Met90 is the residue to know first on this target. It sits in a surface loop, between Tyr88 and Ala89 on one side and Pro91 and Glu92 on the other, and it offers a binder a long, flexible, nonpolar side chain with a sulfur in it. The target is a lamin tail domain-containing protein from the bacterium Actinokineospora enzanensis, and the sequence here may be only one domain of it. The binder is a minibinder of 81 residues, built mostly from helices. All structures and outcomes described here were computed, not measured in a laboratory.

Target sequence: MRYAHIVHVALVATLSLVTPGQNPVKLHSVLATGATGYLELRNTSTAEIDLSGWSVESCVGRTTTTVAKLPAGTSLGPDERLAIAGIYAMPEDPAQISVPAVDGDGYRLLTSRGVLADRVSTVAGSPCREAEAALACATGLVLTRDARSTDTDDNRRDFGCELLPS

Starting binder sequence: MRPLREILDSLSEEELREAFREAARRLEEEGADEDAAAVERVLRAMEKSGSWSPFRPGFLREFQGNERIAEALYDVMERRS

The two are predicted to dock like this:
Amino acid sequence: MRYAHIVHVALVATLSLVTPGQNPVKLHSVLATGATGYLELRNTSTAEIDLSGWSVESCVGRTTTTVAKLPAGTSLGPDERLAIAGIYAMPEDPAQISVPAVDGDGYRLLTSRGVLADRVSTVAGSPCREAEAALACATGLVLTRDARSTDTDDNRRDFGCELLPS
Amino acid sequence: MRPLREILDSLSEEELREAFREAARRLEEEGADEDAAAVERVLRAMEKSGSWSPFRPGFLREFQGNERIAEALYDVMERRS
């Protein structure tokens, strides 16, 4: 007599419940110079993250516009950065996604389900701002988090201006 | 349109030299002498160092956010493609 062995694998679907400011994917840096501009996302976690269908929006004052929707199959490994760059941009590492321009005074990162993952703005009244707005950078300088992509939910504290993303 | 970063990455040292020389000449013809001088400084620095990467931090001071320089380089490369 033969018994079929049924192995019950309990799949625990762990939903990562992430609040704004605790999502491991950060808006790490932005050079907001139009066709020469770029921005970088960084995965600060220890796991590969599927970015399929995520989006980046720019703010100009109170108006938001989609900068990029990330294609299916986009992923970002631990500590990796993903660059989204204008046609004329010359980032130190090649960009993975090309867009016509990176313009605006603020940006927000949305998951594929439209959940806010991160925000930054240099304008006090911006919907893209976290707490106090960051200081605007002189032309040609990058608005950037520190090397660890520190996020205290306060743009003034978290961002500075540098020639290169930290 | 093909990103400028990818185009520049695809160039040999000789091709980069030629592209930078031509971009500088065009900027001079347009009266953009400071931008032309910036392009020439980067070209000379690449020649002197033997490092043919225009994306080095020291060179980004000359170029980053400068649409006129980027457009001049792009236009030179469009003629070649």

In the starting model, the binder met three neighbouring areas of the target. Around Met90, the binder's Leu4, Arg5 and Leu8 from helix 1 gathered with Phe55 and Phe63. Arg5 also reached along the loop to Pro91 and Pro94, and its side chain hydrogen-bonded to the backbone of Pro91 and Glu92. Beside that lay Tyr88, covered by Leu4 and by helix 5 of the binder through Glu67, Ala70, Glu71 and Tyr74. The third area was formed by the target's Leu31, Gly140, Leu163 and Leu164, where the binder placed Pro57, Arg61 and Gln64. Each mutant below was built on the best design up to that point, called the current lead.

The first mutant carried G65S. Gly65 lies in the binder's loop between helices 4 and 5, where it made only light contact with the target's Thr33 and Thr36. The replacement adds a small polar side chain. It was predicted to weaken binding greatly, so the starting design remained the current lead. The model could not place Ser65 with any confidence. A likely reason is that this tight spot suits a residue with no side chain at all.

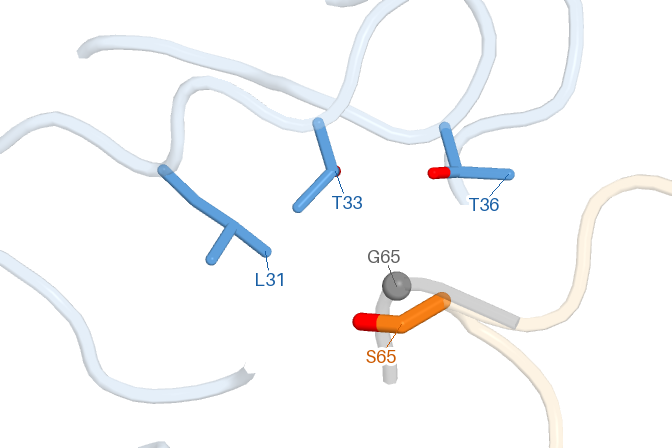
G65S in close-up, with the old side chain in gray, the new one in orange and the target's Leu31, Thr33 and Thr36 in blue. The close-ups each come from a single predicted structure, whose polar contacts are dashed; only those that persist from model to model count as bonds in the text.

Next came two replacements together, P3L and L60H. Pro3, in the loop ahead of helix 1, packed against the target's Ile87. Leu60, on helix 4, lightly touched Met90 and Leu164. Predicted affinity fell sharply, and the lead did not change. Leu3 kept Ile87 and added contacts with Ala95 and Ser98, while His60 kept the same light contacts as Leu60. The contacts therefore don't explain the drop. Polar histidine may sit poorly beside nonpolar Met90 and Leu164, but the two replacements were not tested apart.

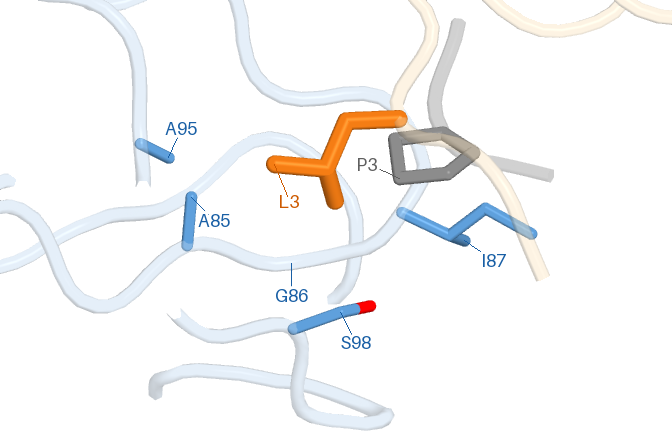
P3L beside the target's Ile87, Ala95 and Ser98, with Ala85 and Gly86 also drawn.

Another double mutant joined R61W to N66L. Arg61, on helix 4, lay against the target's Leu163, and Asn66, in the loop before helix 5, brushed Thr36. The pair was expected to reduce affinity by a wide margin, which left the starting design in place. Neither Trp61 nor Leu66 had a position the model could trust. Both new side chains are nonpolar, and tryptophan is very bulky, so one or both may have fitted badly, but the data can't say which.

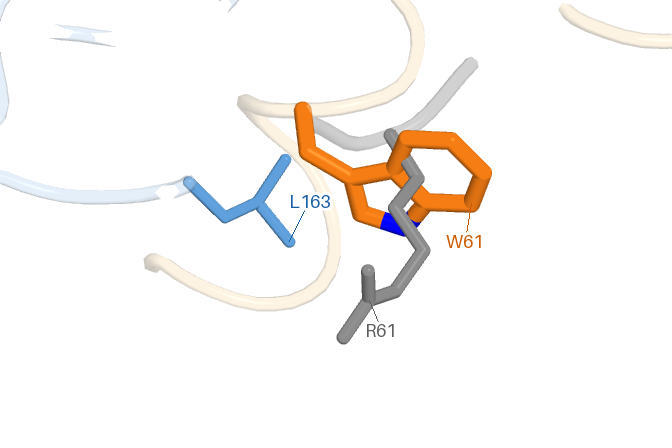
R61W on helix 4 of the binder, near the target's Leu163.

L8F changed the middle of the binder's helix 1. Leu8 packed directly on Met90, and phenylalanine puts a larger, aromatic side chain in the same place. This mutant was predicted to strengthen binding greatly, and it became the current lead. Phe8 still packed on Met90. Around it, Pro54 came onto Met90 and Phe55 picked up Pro91 and Glu92, while Arg5 lost Pro94, Pro57 lost Leu164 and Phe63 lost Met90. An aromatic ring is a good partner for methionine's sulfur and nonpolar chain, which probably accounts for at least part of the gain.

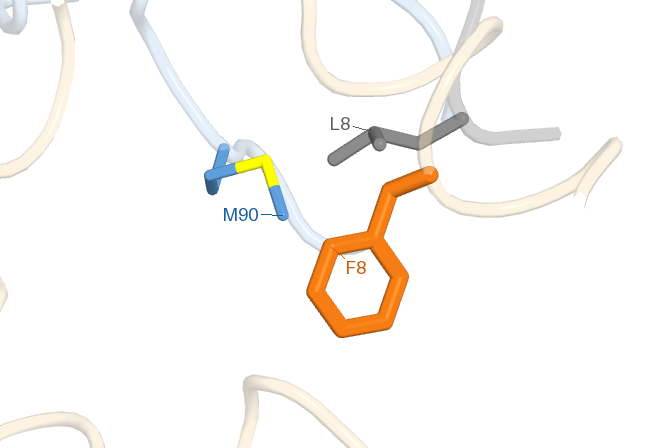
L8F on helix 1 of the binder, facing the target's Met90.

With Phe8 in place, P54I was tried. Pro54 sits in the loop leading to helix 4 and was now in contact with Met90. The replacement was predicted to destabilize the complex severely, so the Phe8 design stayed in the lead. Ile54 held no lasting contact with the target. Its neighbour Phe55 also let go of Met90, Pro91 and Glu92, although Phe59 moved onto Met90. Proline is far more rigid than isoleucine, and losing that stiffness may have let the loop shift.

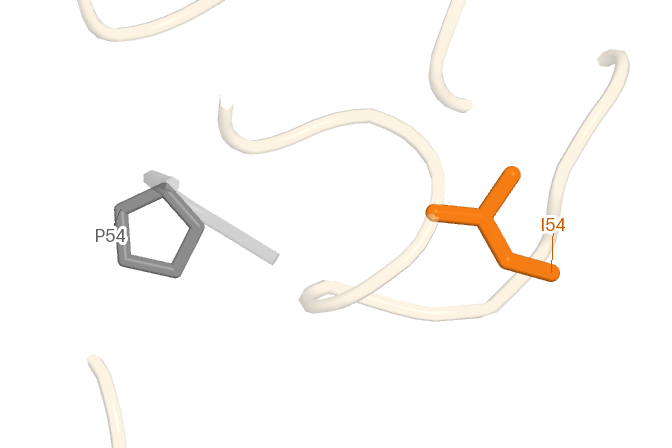
P54I in the binder's loop before helix 4, where no target residue lies close enough to be drawn.

Y74F was a much subtler replacement, since it removes only a hydroxyl group. Tyr74, on helix 5, packed on the target's Ile87 and Tyr88. Predicted binding was essentially unchanged, and the mutant was not carried forward. Phe74 packed on the same two residues. The aromatic ring seems to do the work here, with the hydroxyl adding little.

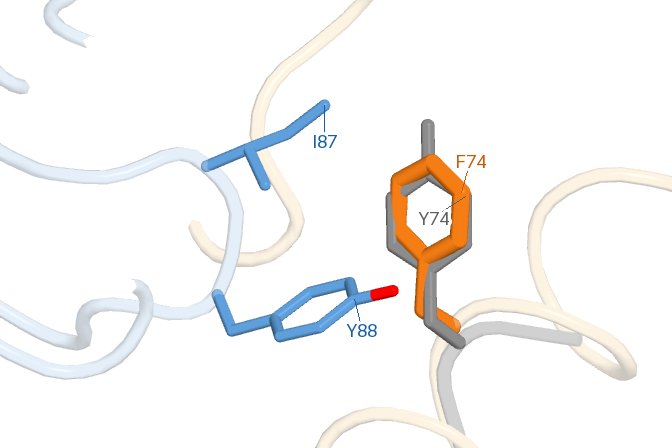
Y74F on helix 5 of the binder, against the target's Ile87 and Tyr88.

Two helices changed at once in the mutant with R61Y and E71I. Arg61 packed on Leu163, and Glu71, on helix 5, packed on Tyr88. Together the replacements were expected to enhance affinity, by a clear margin though a smaller one than L8F, and the double mutant became the current lead. Tyr61 made only slight contact with Leu163, while Ile71 stayed packed on Tyr88. Elsewhere, Pro3 reached Gln96, Arg5 gained contact with Pro91 and Pro94, and Glu67 left Tyr88. Exchanging a charged side chain for a nonpolar one against an aromatic ring is a plausible source of the gain, but the two replacements were never separated.

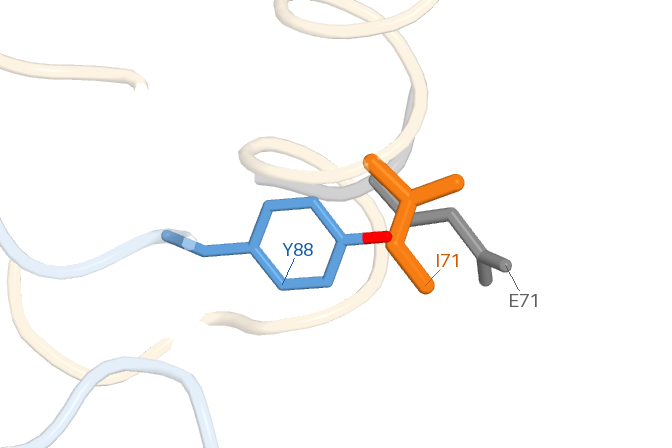
E71I on helix 5 of the binder, packed against the target's Tyr88.

F55L was then combined with a second try of Y74F. In this lead, Phe55 packed on the target's Pro91, Glu92 and Leu164, and Tyr74 still covered Ile87 and Tyr88. The pair was predicted to weaken binding, plainly but not drastically, and it was set aside. Leu55 kept only Glu92, whereas Phe74 kept both of its contacts. Pro3 also lost Gln96 and Arg5 lost Pro94, while Phe59 gained Met90. Since Y74F alone had made no real difference in the earlier lead, the smaller, non-aromatic side chain at position 55 is the likelier cause.

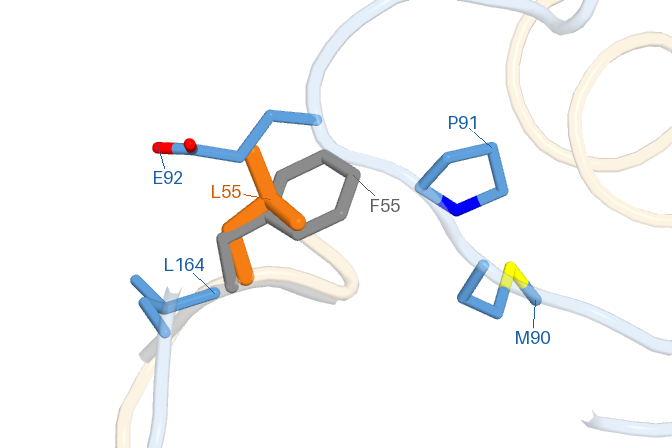
F55L near the target's Met90, Pro91, Glu92 and Leu164.

The next mutant paired L60N with E67G. Leu60 now packed on the target's Leu163 and Leu164, and Glu67, on helix 5, packed on Thr36. Predicted affinity fell a long way, and the lead held. Asn60 only grazed Leu31 and Tyr38, and Gly67 had no steady contact with the target, though Tyr61 moved onto Leu163. Putting a polar side chain where a leucine had met two leucines probably hurt. The loss of Glu67's side chain may have added to it, and the pair leaves the shares unknown.

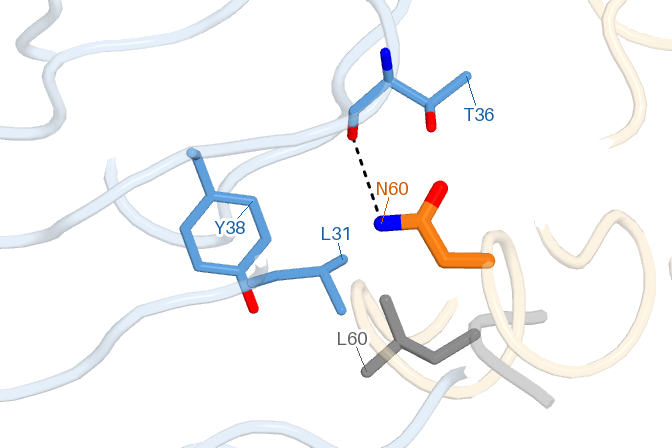
L60N on helix 4 of the binder, with the target's Leu31, Thr36 and Tyr38.

Q64M turned to the loop after helix 4. Gln64 packed on Leu31 and Gly140, and its side chain hydrogen-bonded to the backbone of Gly140 and Leu163. Methionine is of similar length but can't make those bonds. The replacement was predicted to destabilize the complex badly, leaving the lead as it was. Met64 packed on Leu31 alone. Pro57 gained Leu163, and Phe59 and Phe63 gained Met90, but Arg5 lost Pro94 and Glu67 lost Thr36. The missing hydrogen bonds are the simplest explanation, since the new nonpolar contacts evidently did not make up for them.

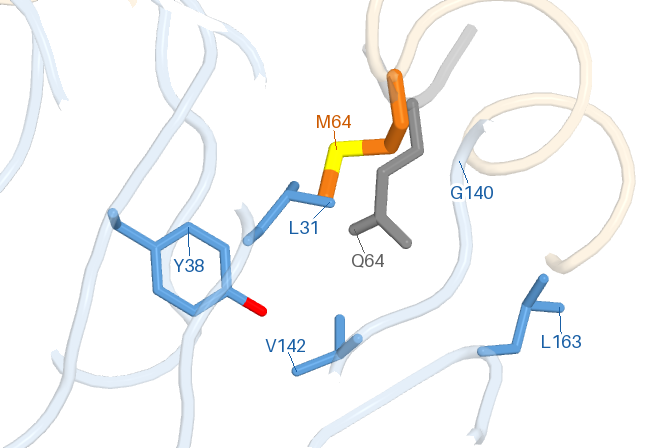
Q64M among the target's Leu31, Tyr38, Gly140, Val142 and Leu163.

F8I returned to helix 1, replacing the phenylalanine that packed on Met90 with a smaller, branched side chain. It was expected to reduce affinity severely, so Phe8 was kept. Ile8 still packed on Met90, and Phe63 joined it there, but Pro3 lost Gln96, Pro54 lost Met90 and Phe55 lost Pro91. Contact with Met90 was evidently not enough by itself. The size and aromatic character of phenylalanine seem to matter too.

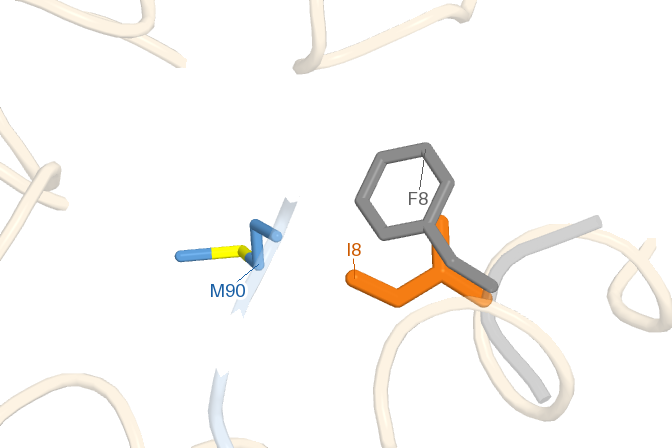
F8I on helix 1 of the binder, facing the target's Met90.

R5G stripped the side chain from a busy position. Arg5 packed on Met90, Pro91 and Pro94 and hydrogen-bonded to the backbone of Pro91 and Glu92. Predicted binding was greatly reduced, and the lead stood. Gly5 made only faint contact with Ala89 and Met90. Pro3 lost Gln96 and Phe55 lost Leu164, while Tyr61 gained Leu163. Glycine can supply neither the packing nor the side-chain hydrogen bonds, which fits the size of the fall.

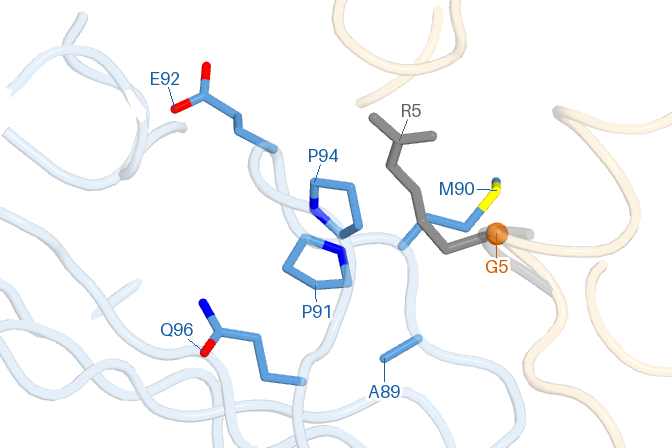
R5G along the target's loop, with Ala89, Met90, Pro91, Glu92, Pro94 and Gln96.

The same arginine was replaced again in a mutant carrying R5V and D9L. Asp9, one turn further along helix 1, made only a light contact with Pro94. The pair was predicted to weaken binding, clearly but less than R5G had, and it was not adopted. Val5 packed on Met90 only, and Leu9 found no steady contact. Pro3 exchanged Gln96 for Ser98, Met1 gained Tyr88, and Phe55 exchanged Pro91 for Asp93, while Pro54 lost Met90. Valine keeps some nonpolar contact but can't replace arginine's hydrogen bonds, though D9L may also have played a part.

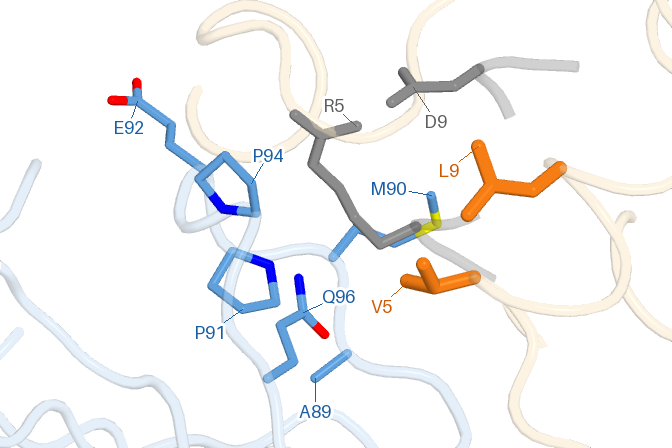
R5V and D9L on helix 1 of the binder, with the target's Ala89, Met90, Pro91, Glu92, Pro94 and Gln96.

Q64L tested another nonpolar side chain in place of Gln64, with the same contacts to Leu31 and Gly140 and the same two hydrogen bonds at stake. Predicted affinity dropped heavily once more, and glutamine stayed. Leu64 packed on Leu31 and nothing else. As with methionine, the lost hydrogen bonds are the likely cost.

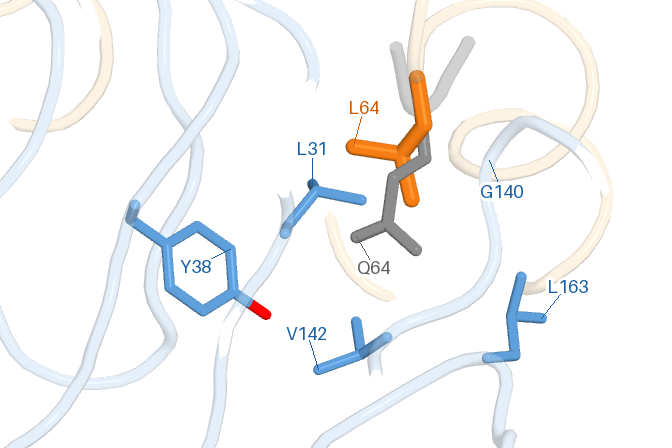
Q64L among the target's Leu31, Tyr38, Gly140, Val142 and Leu163.

A70E placed a longer, negatively charged side chain on helix 5, where small Ala70 packed on Tyr88. The replacement was predicted to weaken binding by a large margin, so the lead was unchanged. Glu70 could not be positioned with confidence. The space beside Tyr88 is probably too close for a side chain of this size and charge.

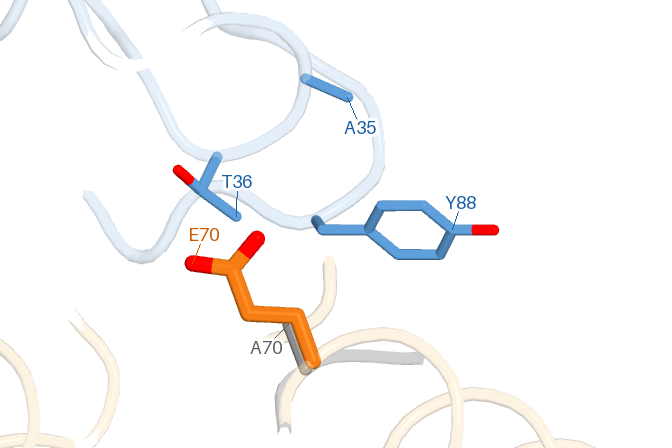
A70E on helix 5 of the binder, near the target's Ala35, Thr36 and Tyr88.

Q64F put an aromatic ring at position 64, again at the expense of Gln64's packing on Leu31 and Gly140 and its hydrogen bonds to Gly140 and Leu163. The complex was predicted to be strongly destabilized, and the lead survived. Phe64 packed on Met90 instead, and Tyr61 moved onto Leu163. Even a new contact with Met90 did not appear to repay the lost polar ones.

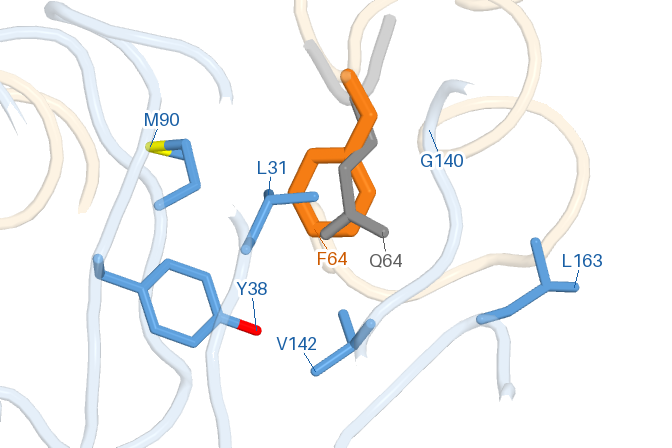
Q64F with the target's Leu31, Tyr38, Met90, Gly140, Val142 and Leu163.

R5L gave position 5 a larger nonpolar side chain than valine, in place of the arginine that packed on Met90, Pro91 and Pro94 and bonded to the loop's backbone. It was expected to reduce affinity greatly, and Arg5 was retained. Leu5 did pack on Met90 and Pro91, and Leu60 and Phe63 came onto Met90. Against that, Phe8 and Pro54 both lost Met90, and Pro3 lost Gln96. Leucine can't form the hydrogen bonds, and its nonpolar contacts seem a poor substitute.

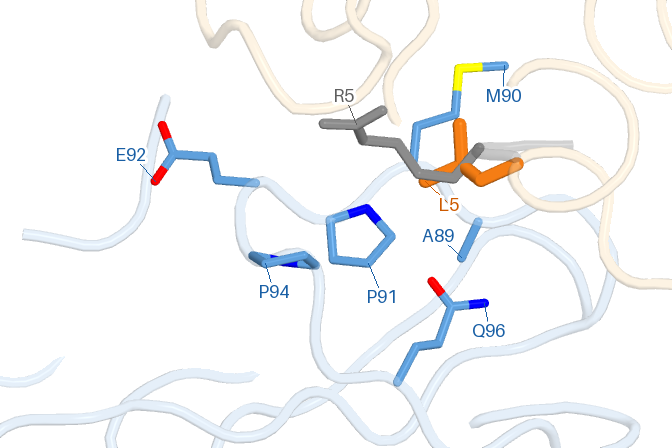
R5L along the target's loop, with Ala89, Met90, Pro91, Glu92, Pro94 and Gln96.

The best design of the run was therefore the double mutant built on Phe8. It differs from the starting binder by L8F, R61Y and E71I, and its predicted affinity is far higher than that of the start.

Final binder sequence: MRPLREIFDSLSEEELREAFREAARRLEEEGADEDAAAVERVLRAMEKSGSWSPFRPGFLYEFQGNERIAIALYDVMERRS

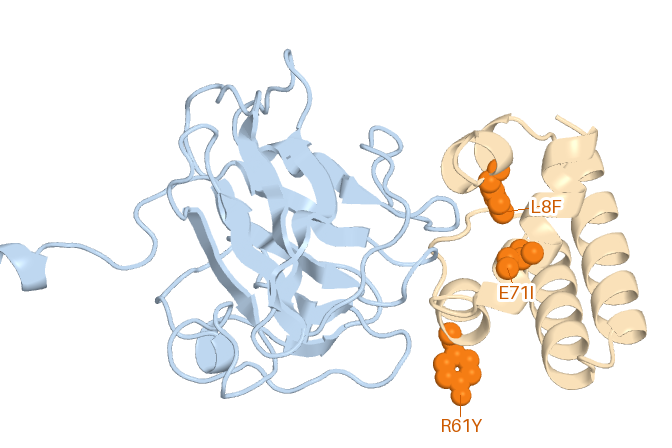
The whole final complex, with the target in pale blue, the binder in pale orange and the side chains that differ from the start shown as orange spheres.

What does this target want from a binder? At Met90, the predictions favor a phenylalanine from helix 1 at position 8, ahead of both leucine and isoleucine. Next to it, they favor arginine at position 5, which can pack along the loop and hydrogen-bond to the backbone of Pro91 and Glu92. Glycine and leucine each did much worse there, and valine also lost ground, though alongside D9L. Pro54 is best left alone, and Phe55 looks worth keeping, although its only test came with Y74F.

At the target's Leu31, Gly140 and Leu163, the predictions favor glutamine at position 64, whose side chain combines packing with hydrogen bonds to the backbone. Methionine, leucine and phenylalanine all failed to replace it in the models. Nearby, a nonpolar Leu60 seems preferable to histidine or asparagine, but both of those were tested only in pairs. Gly65 should stay free of a side chain.

Against Tyr88, the predictions favor a small residue such as alanine at position 70 and an aromatic one at 74, where tyrosine and phenylalanine did about equally well. Isoleucine at 71 looks promising, with the caution that it arrived together with R61Y. The main things to avoid are trading away hydrogen bonds to the target's backbone for extra nonpolar contact, and putting charge or bulk where the fit is already close.